Single and combined substitutions in a 64-residue minibinder against a cupin domain-containing protein

The target was a cupin domain-containing protein from Clostridia, and the sequence used may be one domain of it.

Target sequence: MIRRKDELTKVVGPIEGGKGNITRELLIEGDELKNQAKVFAKLSVPVGGSVGLHEHNKDYEVYYILSGKGEVLDGDKIVQVNEGDVVYAINTKHYIENIGDEELVFLAVIINL

Starting minibinder sequence: RNYAELLTHEEIEELIERARERGNEEAARKFAELAEFPQREGPSALRTQRYRELVEEAYREYDQ

Folding the sequences together gives this model.
């Protein structure tokens, strides 16, 4: 099965109490996730927008940065991330904020433990 | 610096609910203000002294 770019389900709104409306483009969804993942999506964060502070204890989250400039809480550090960088979060509180002057775009995957 | 003590959005919503169940509307209001802070200012605001003071005020009210 092939899903075309313009056929992706889009969900727009704030995530985890963050700032701004984030566009989630669902790459796979529903029964396609096979109860193994909660999220497999491309996220677009507007300038000054963010995914709010949250934590993963029964799953883990991966961001793969496709474009833009982000700021991530990584354990006890605040770290800038750019295109090609990977964020991996399990058993830690984290957020990501768009600190650039263009959209921050990344692949987001949440995998069940 | 230990960021593990920061409240997630879900944790704040749970505290609001618990405060309301106890009839403590002042604590509920203070926690609701905390939830709105990162929505207006972004998550970098969570690292400010002002936010920390608001968290302490909310807990003082909640623990009374």
């Amino acid at each position: 099965m092939i899903r075309r770019k313009d056929e992706l389900t889009k969900v727009v709104g704030p995530i985890e109490g963050g700032k701004g409306n984030i566009t989630r483009e669902l790459l796979i969804e529903g029964d396609e996730l096979k109860n193994q993942a909660k999220v497999f999506a491309k996220l677009s964060v507007p300038v000054g927008g963010s995914v709010g502070l949250h934590e993963h204890n029964k799953d883990y989250e991966v961001y793969y940065i496709l474009s833009g400039k982000g700021e991530v809480l990584d354990g006890d550090k605040i770290v800038q991330v750019n295109e090609g960088d990977v964020v991996y979060a399990i058993n830690t509180k984290h957020y990501i904020e768009n600190i650039g002057d263009e959209e921050l775009v990344f692949l987001a995957v949440i995998i069940n433990l | 610096r230990n960021y593990a003590e920061l409240l997630t959005h879900e944790e704040i919503e749970e505290l609001i609910e618990r405060a309301r169940e106890r009839g403590n509307e002042e604590a509920a209001r203070k926690f609701a203000e905390l939830a709105e802070f990162p929505q207006r200012e972004g998550p970098s605001a969570l690292r400010t002294q002002r936010y920390r003071e608001l968290v302490e005020e909310a807990y003082r009210e909640y623990d009374q």

The structures and the changes in binding described here were all computed by models from predicted interfaces; none was measured.

The first round tested the substitution Q39W, on the binder's second helix, and the variant was predicted to bind more weakly than the starting design, which stayed the reference. Q39 had packed against the target's G17, in a glycine-rich loop that also holds G18 and K19. With tryptophan there, the model no longer settled on a reliable placement, so the new contacts cannot be read. A plausible reason is that a large aromatic side chain was too bulky and too nonpolar for this spot.

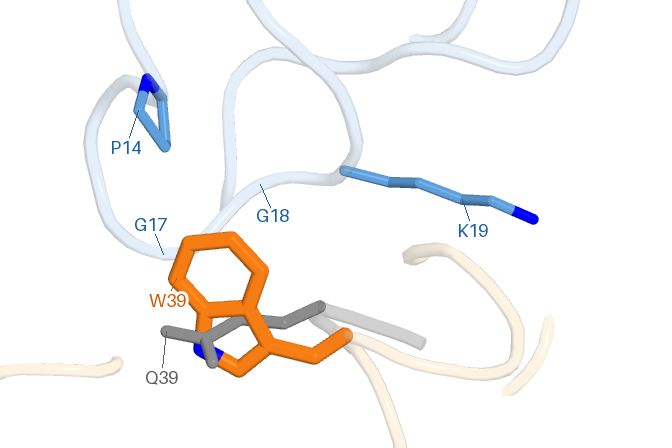
Close-up of Q39W, with the old side chain in gray, the new one in orange and the target's P14, G17, G18 and K19 in blue. Throughout, dashed lines are the polar contacts of just the one model drawn; the description keeps to bonds found in a majority of the models.

The next round carried L6T, in the loop that precedes the binder's first helix. It was expected to leave affinity about unchanged, and the reference was kept. Position 6 still packed on the target's L53, and its backbone still hydrogen-bonded to the target's K93. Nearby, Y3 lost its packing on the target's L73 and D76, and A4 lost a backbone hydrogen bond to K93. The backbone bond at position 6 does not need a leucine side chain, which may be why the smaller, more polar threonine was tolerated.

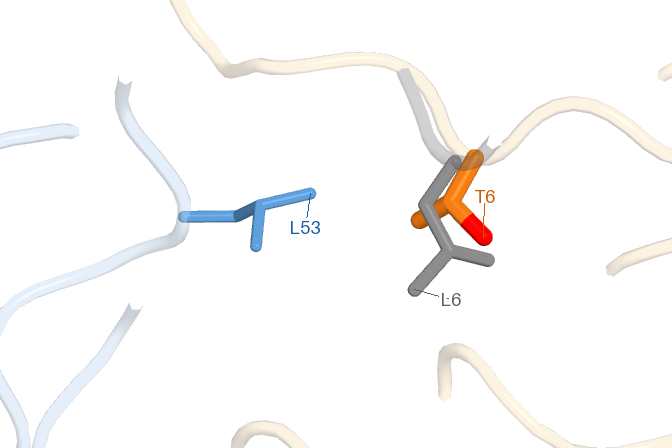
Close-up of L6T with the target's L53.

R1N changed the first residue of the binder, and the variant was predicted to bind about as well as the reference, which did not change. R1 had only grazed the target's D76, and N1 made no lasting contact with the target. The substitution gave up a positive charge near an acidic residue, but the original touch was probably too slight for that to matter.

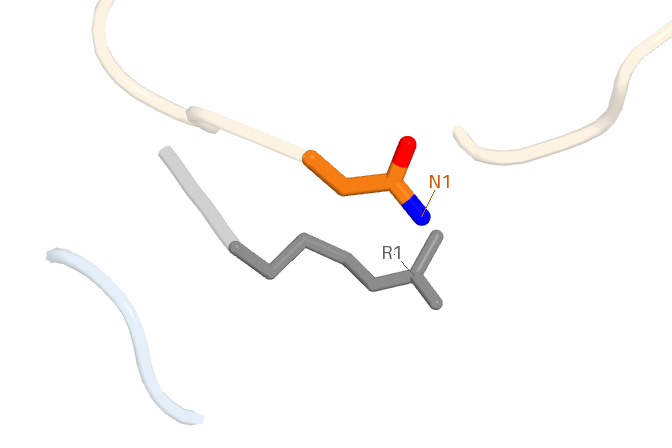
Close-up of R1N, where no target residue is close enough to be drawn.

In the following round the substitution was E11R, on the first helix. The variant was expected to be a stronger binder and became the new reference. E11 had formed a salt bridge with the target's K93, but it also sat close to the target's E55, which carries the same negative charge. R11 made no steady contact of its own. Instead, the binder's E5 took up the salt bridge with K93 and T8 packed on E55, while the contacts of Y3 with L73 and D76 and the backbone bond from A4 to K93 disappeared. The gain may have come from removing the repulsion with E55 while K93 kept an acidic partner.

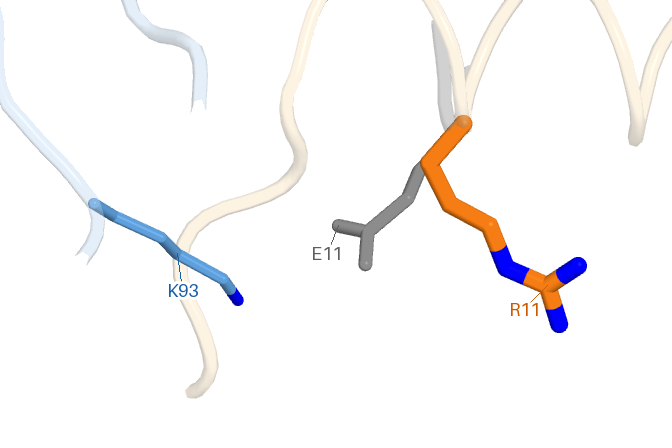
Close-up of E11R with the target's K93.

T8V was tried next, in the loop just before the first helix, and it was predicted to bind far more weakly; the reference stood. T8 had packed among four target residues, L53, H54, E55 and K93. No dependable placement was found for the valine variant. Valine is close to threonine in size but lacks the hydroxyl group, so the loss suggests that polarity matters here, beside a histidine, a glutamate and a lysine.

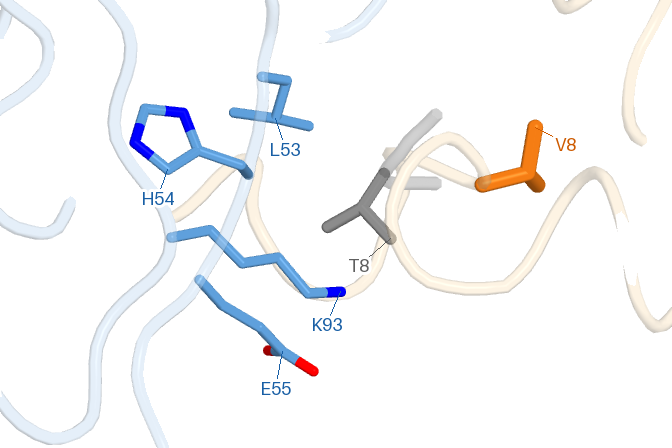
Close-up of T8V, laid onto the earlier design's pose, with the target's L53, H54, E55 and K93.

R40E reversed a charge at the end of the binder's second helix. Affinity was expected to be greatly reduced, and the substitution was not carried forward. In the reference, R40 had only brushed the target's K19, and the variant could not be placed with confidence. The contacts do not explain the size of this loss, since a glutamate near a lysine would, on charge alone, seem favorable.

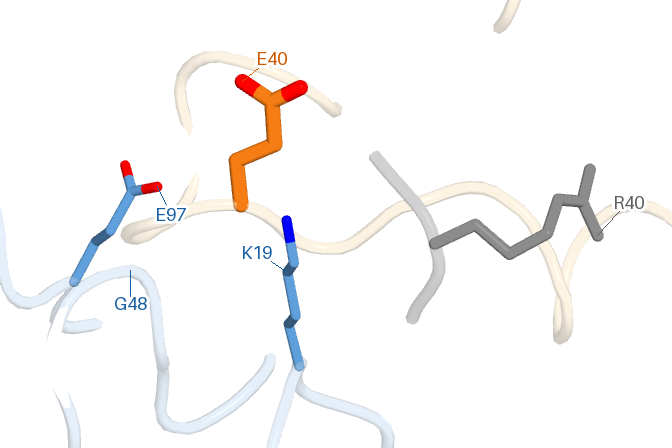
Close-up of R40E, laid onto the earlier design's pose, with the target's K19, G48 and E97.

The round after that placed L15R in the first helix, at a position with no steady contact to the target before or after the change. The variant was predicted to bind worse, and the reference was retained. The one recorded difference at the interface was that the binder's T8 no longer packed on the target's E55. Because L15 did not face the target, its leucine may have helped hold the binder itself together, a role poorly suited to a charged arginine.

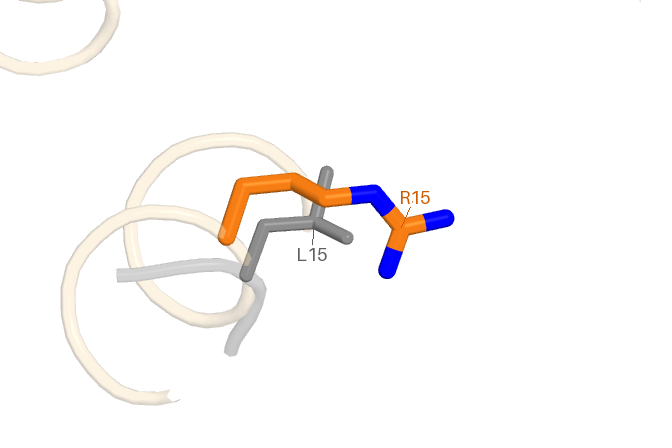
Close-up of L15R, where no target residue is close enough to be drawn.

Position 39 was then revisited with Q39L, which was predicted to bind much more weakly, so glutamine remained in the reference. As with tryptophan, the packing of Q39 on the target's G17 was replaced by an interface the model could not place reliably. Leucine is far smaller than tryptophan, so bulk alone does not account for both results. What the two share is the loss of a polar side chain, which may be what this loop favors.

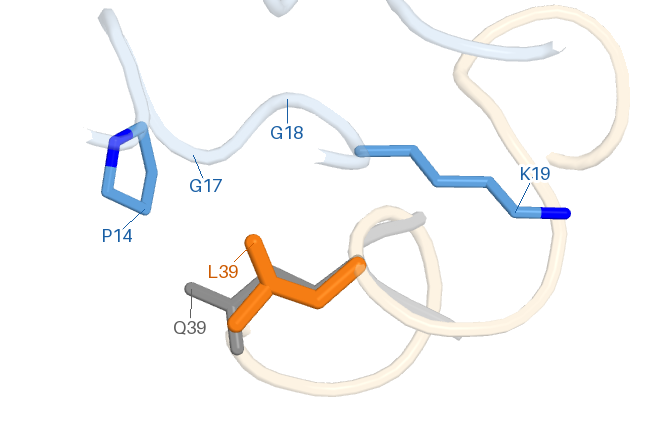
Close-up of Q39L with the target's P14, G17, G18 and K19.

E10Q, on the first helix, came next. This variant was predicted to bind more tightly, and Q10 was carried forward in a new reference. Neither the glutamate nor the glutamine made a steady contact with the target. The recorded gain lay elsewhere, where the binder's L46 now packed on the target's Y95. Removing a negative charge from a helix that runs near the target's E55 may have eased repulsion, though the contacts do not show this directly.

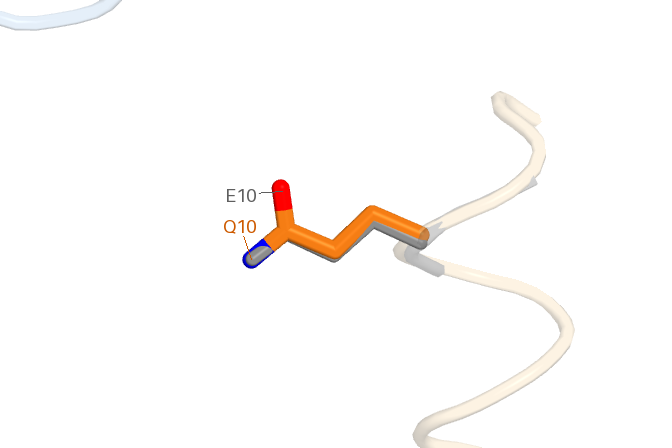
Close-up of E10Q, where no target residue is close enough to be drawn.

With Q10 in place, R11E restored the original glutamate at position 11. The variant was expected to be a weaker binder, and R11 was kept. E11 regained its salt bridge with the target's K93, along with its position near the like-charged E55. Y3 packed on D76 again and A4 recovered its backbone hydrogen bond to K93. In exchange, E5 lost its salt bridge with K93, T8 its packing on E55 and L46 its packing on Y95. The salt bridge had merely moved from one binder residue to another, while the repulsion with E55 probably returned.

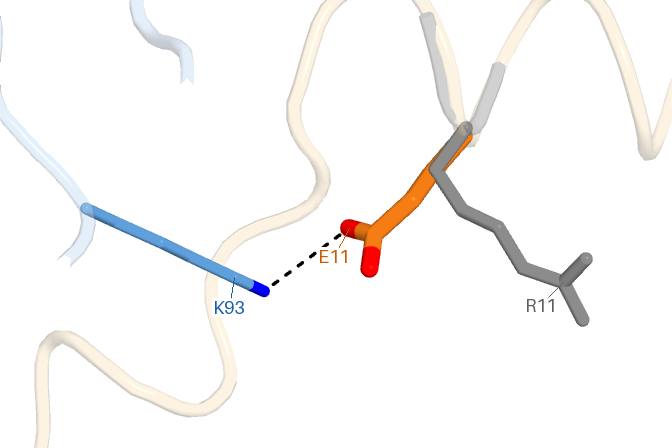
Close-up of R11E with the target's K93.

R40E was repeated in the background that now held both R11 and Q10. It was again predicted to bind far worse, and the reference did not move. R40 had grazed the target's K19 as before, and once more the variant had no trustworthy placement. The contacts still offered no explanation, but the result did not depend on whether position 10 was glutamate or glutamine.

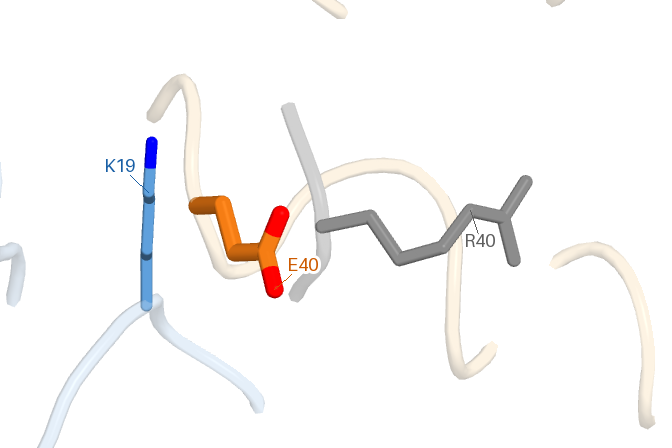
Close-up of R40E, laid onto the earlier design's pose, with the target's K19.

L7R altered the loop ahead of the first helix. A large reduction in affinity was expected, and the leucine stayed. L7 had made only a marginal contact with the target's L53, and the arginine variant gave no interface that could be relied on. A long, charged side chain was probably a poor replacement for a nonpolar one beside a leucine.

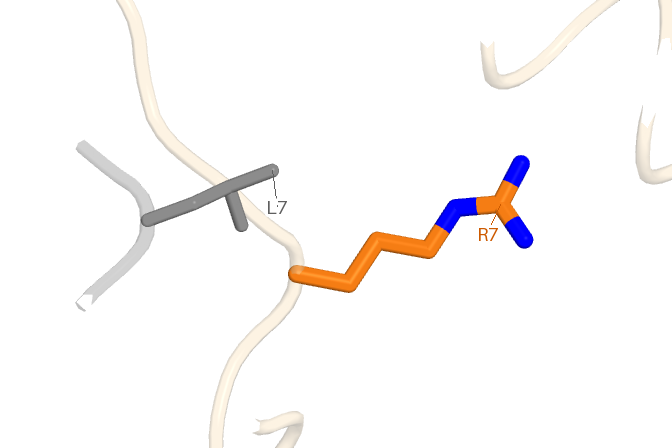
Close-up of L7R, laid onto the earlier design's pose, where no target residue is close enough to be drawn.

The substitution Y62F, on the binder's fourth helix, was predicted to leave binding essentially as it was, and it was not adopted. Neither the tyrosine nor the phenylalanine reached the target. The two side chains differ by a single hydroxyl group, and with no target residue nearby its removal probably had little to act on.

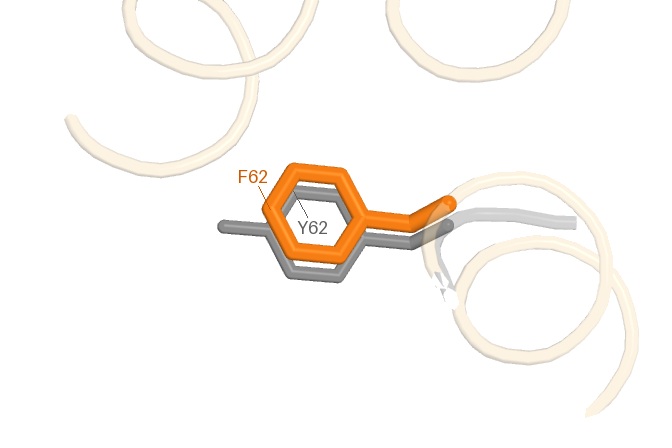
Close-up of Y62F, where no target residue is close enough to be drawn.

R47L, on the third helix, was expected to reduce affinity, and the reference kept its arginine. R47 had packed on the target's I78 and formed a hydrogen bond to the target's Y95. L47 still packed on I78, but the hydrogen bond was gone, and the neighboring L46 lost its packing on Y95. A leucine side chain can supply the nonpolar contact but not the polar one, which fits the predicted loss.

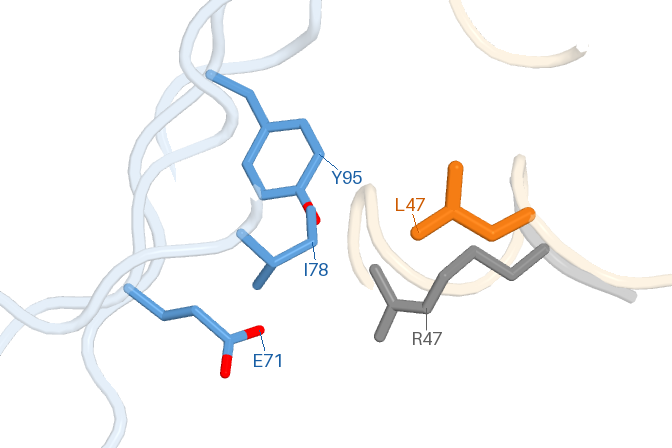
Close-up of R47L with the target's E71, I78 and Y95.

E61A, on the fourth helix, removed a charged side chain that had no steady contact with the target. The variant was predicted to bind better and became the reference. A61 made no contact either, and no other contact was recorded as changing, so the interface does not explain the improvement. Losing a negative charge may have helped indirectly, but this is only a guess.

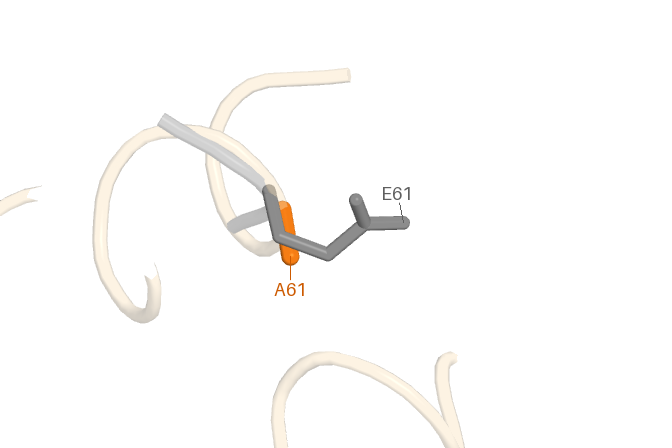
Close-up of E61A, where no target residue is close enough to be drawn.

Three substitutions were then made together, K30R + P38L + E57A, and the combination was expected to enhance affinity; all three were carried forward. Positions 30, on the second helix, and 57, on the fourth, had no steady contact with the target before or after. P38, on the second helix, had lightly touched the target's G17 and K19, and L38 touched only G17. Elsewhere, Q10 now packed on the target's H54 and its side chain hydrogen-bonded to the backbone of E55, while L6 no longer packed on L53. The new contacts of Q10 may account for part of the gain, but the round cannot say which substitution brought them about.

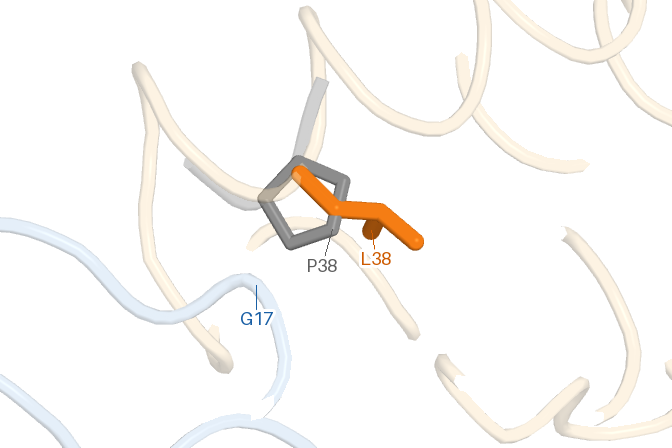
Close-up of P38L, from the combination K30R + P38L + E57A, with the target's G17.

L15R was tested again in this new background. It was predicted to bind far more weakly, and L15 was kept. The leucine still had no steady contact with the target, and this time the arginine variant lacked any reliable placement. The repeated loss is consistent with a nonpolar side chain being needed for the binder's own structure.

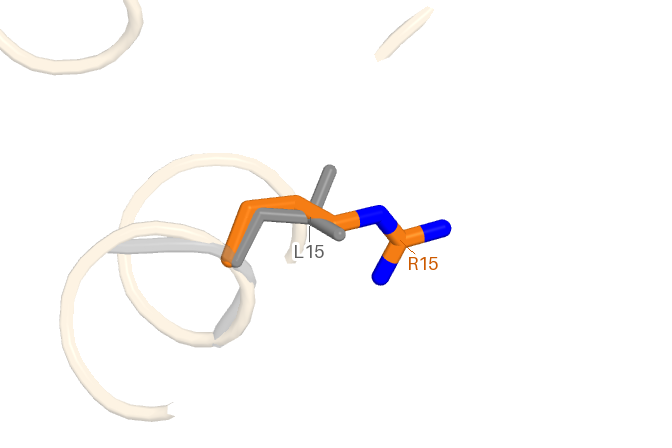
Close-up of L15R, laid onto the earlier design's pose, where no target residue is close enough to be drawn.

The combination R18E + R40E + Y62F followed, and it was predicted to bind about as strongly as the reference, which was left unchanged. R18, on the first helix, and Y62 had no steady contact with the target, and neither did their replacements. E40 brushed the target's K19 much as R40 had, and Q10 lost its hydrogen bond to the backbone of E55. R40E had twice been predicted to cost a great deal by itself. Either the newer background or R18E may have made it tolerable, and the round does not separate the two.

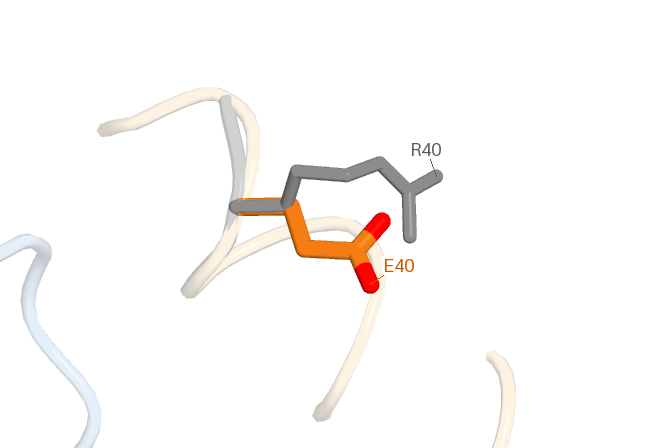
Close-up of R40E, from the combination R18E + R40E + Y62F, where no target residue is close enough to be drawn.

R11E was also returned to, and in this background the variant was expected to bind about equally well, so R11 remained. E11 again paired with the target's K93 and again lay near E55. R47 gained a salt bridge with the target's E71, whereas E5 lost its salt bridge with K93, T8 its packing on E55 and Q10 its packing on H54. The gains and losses may roughly have cancelled.

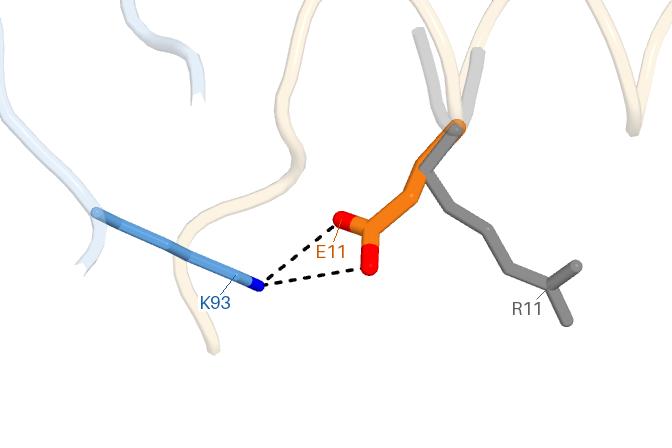
Close-up of R11E with the target's K93.

The best design overall was therefore the reference set by K30R + P38L + E57A, which also carried E11R, E10Q and E61A. It was predicted to bind far more tightly than the starting design, with a confidently modelled interface.

Best design sequence: RNYAELLTHQRIEELIERARERGNEEAARRFAELAEFLQREGPSALRTQRYRELVEAAYRAYDQ

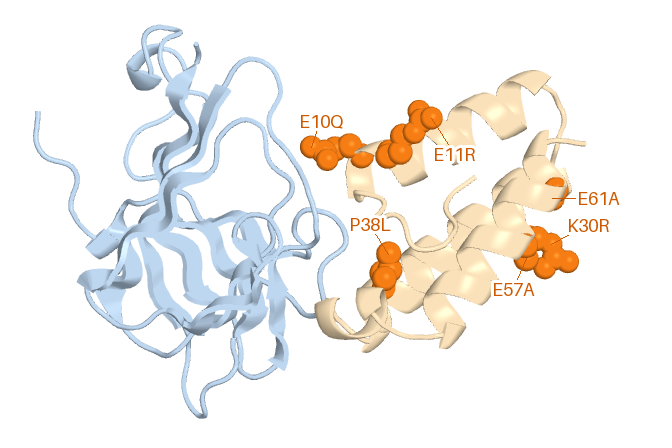
The whole complex of the best design, with the target in pale blue, the binder in pale orange and the side chains that differ from the start as orange spheres.

Taken together, the predictions favor a binder that meets this target mainly with the loop before its first helix, the start of that helix, and its third helix. The target's K93 wants an acidic partner, which E5 provided in the best design, along with a hydrogen bond from the backbone at position 6. Position 8 favors a small polar side chain, threonine rather than valine, among L53, H54, E55 and K93. H9 packed on the target's E16 and G17 and paired backbone to backbone with L53, but it was never varied, so its side chain remains untested.

Near E55, the predictions favor keeping negative charge low. Glutamine did better than glutamate at position 10, and arginine did better than glutamate at position 11 in two comparisons, though a third showed no difference. Beside G17, position 39 favors glutamine over either leucine or tryptophan. On the third helix, position 47 favors a side chain that can both pack on I78 and hydrogen-bond to Y95, as arginine does. L46 packed on L53 and Y95, and P43 on S50, Y95 and E97, but neither was varied.

Arginine is best avoided at positions 7 and 15, where leucine was favored even though it had little or no contact with the target. R40E is a risk on its own, although it was tolerated in one combination. Helpful changes can also lie away from the interface, as E61A did, but the contacts give no rule for finding them.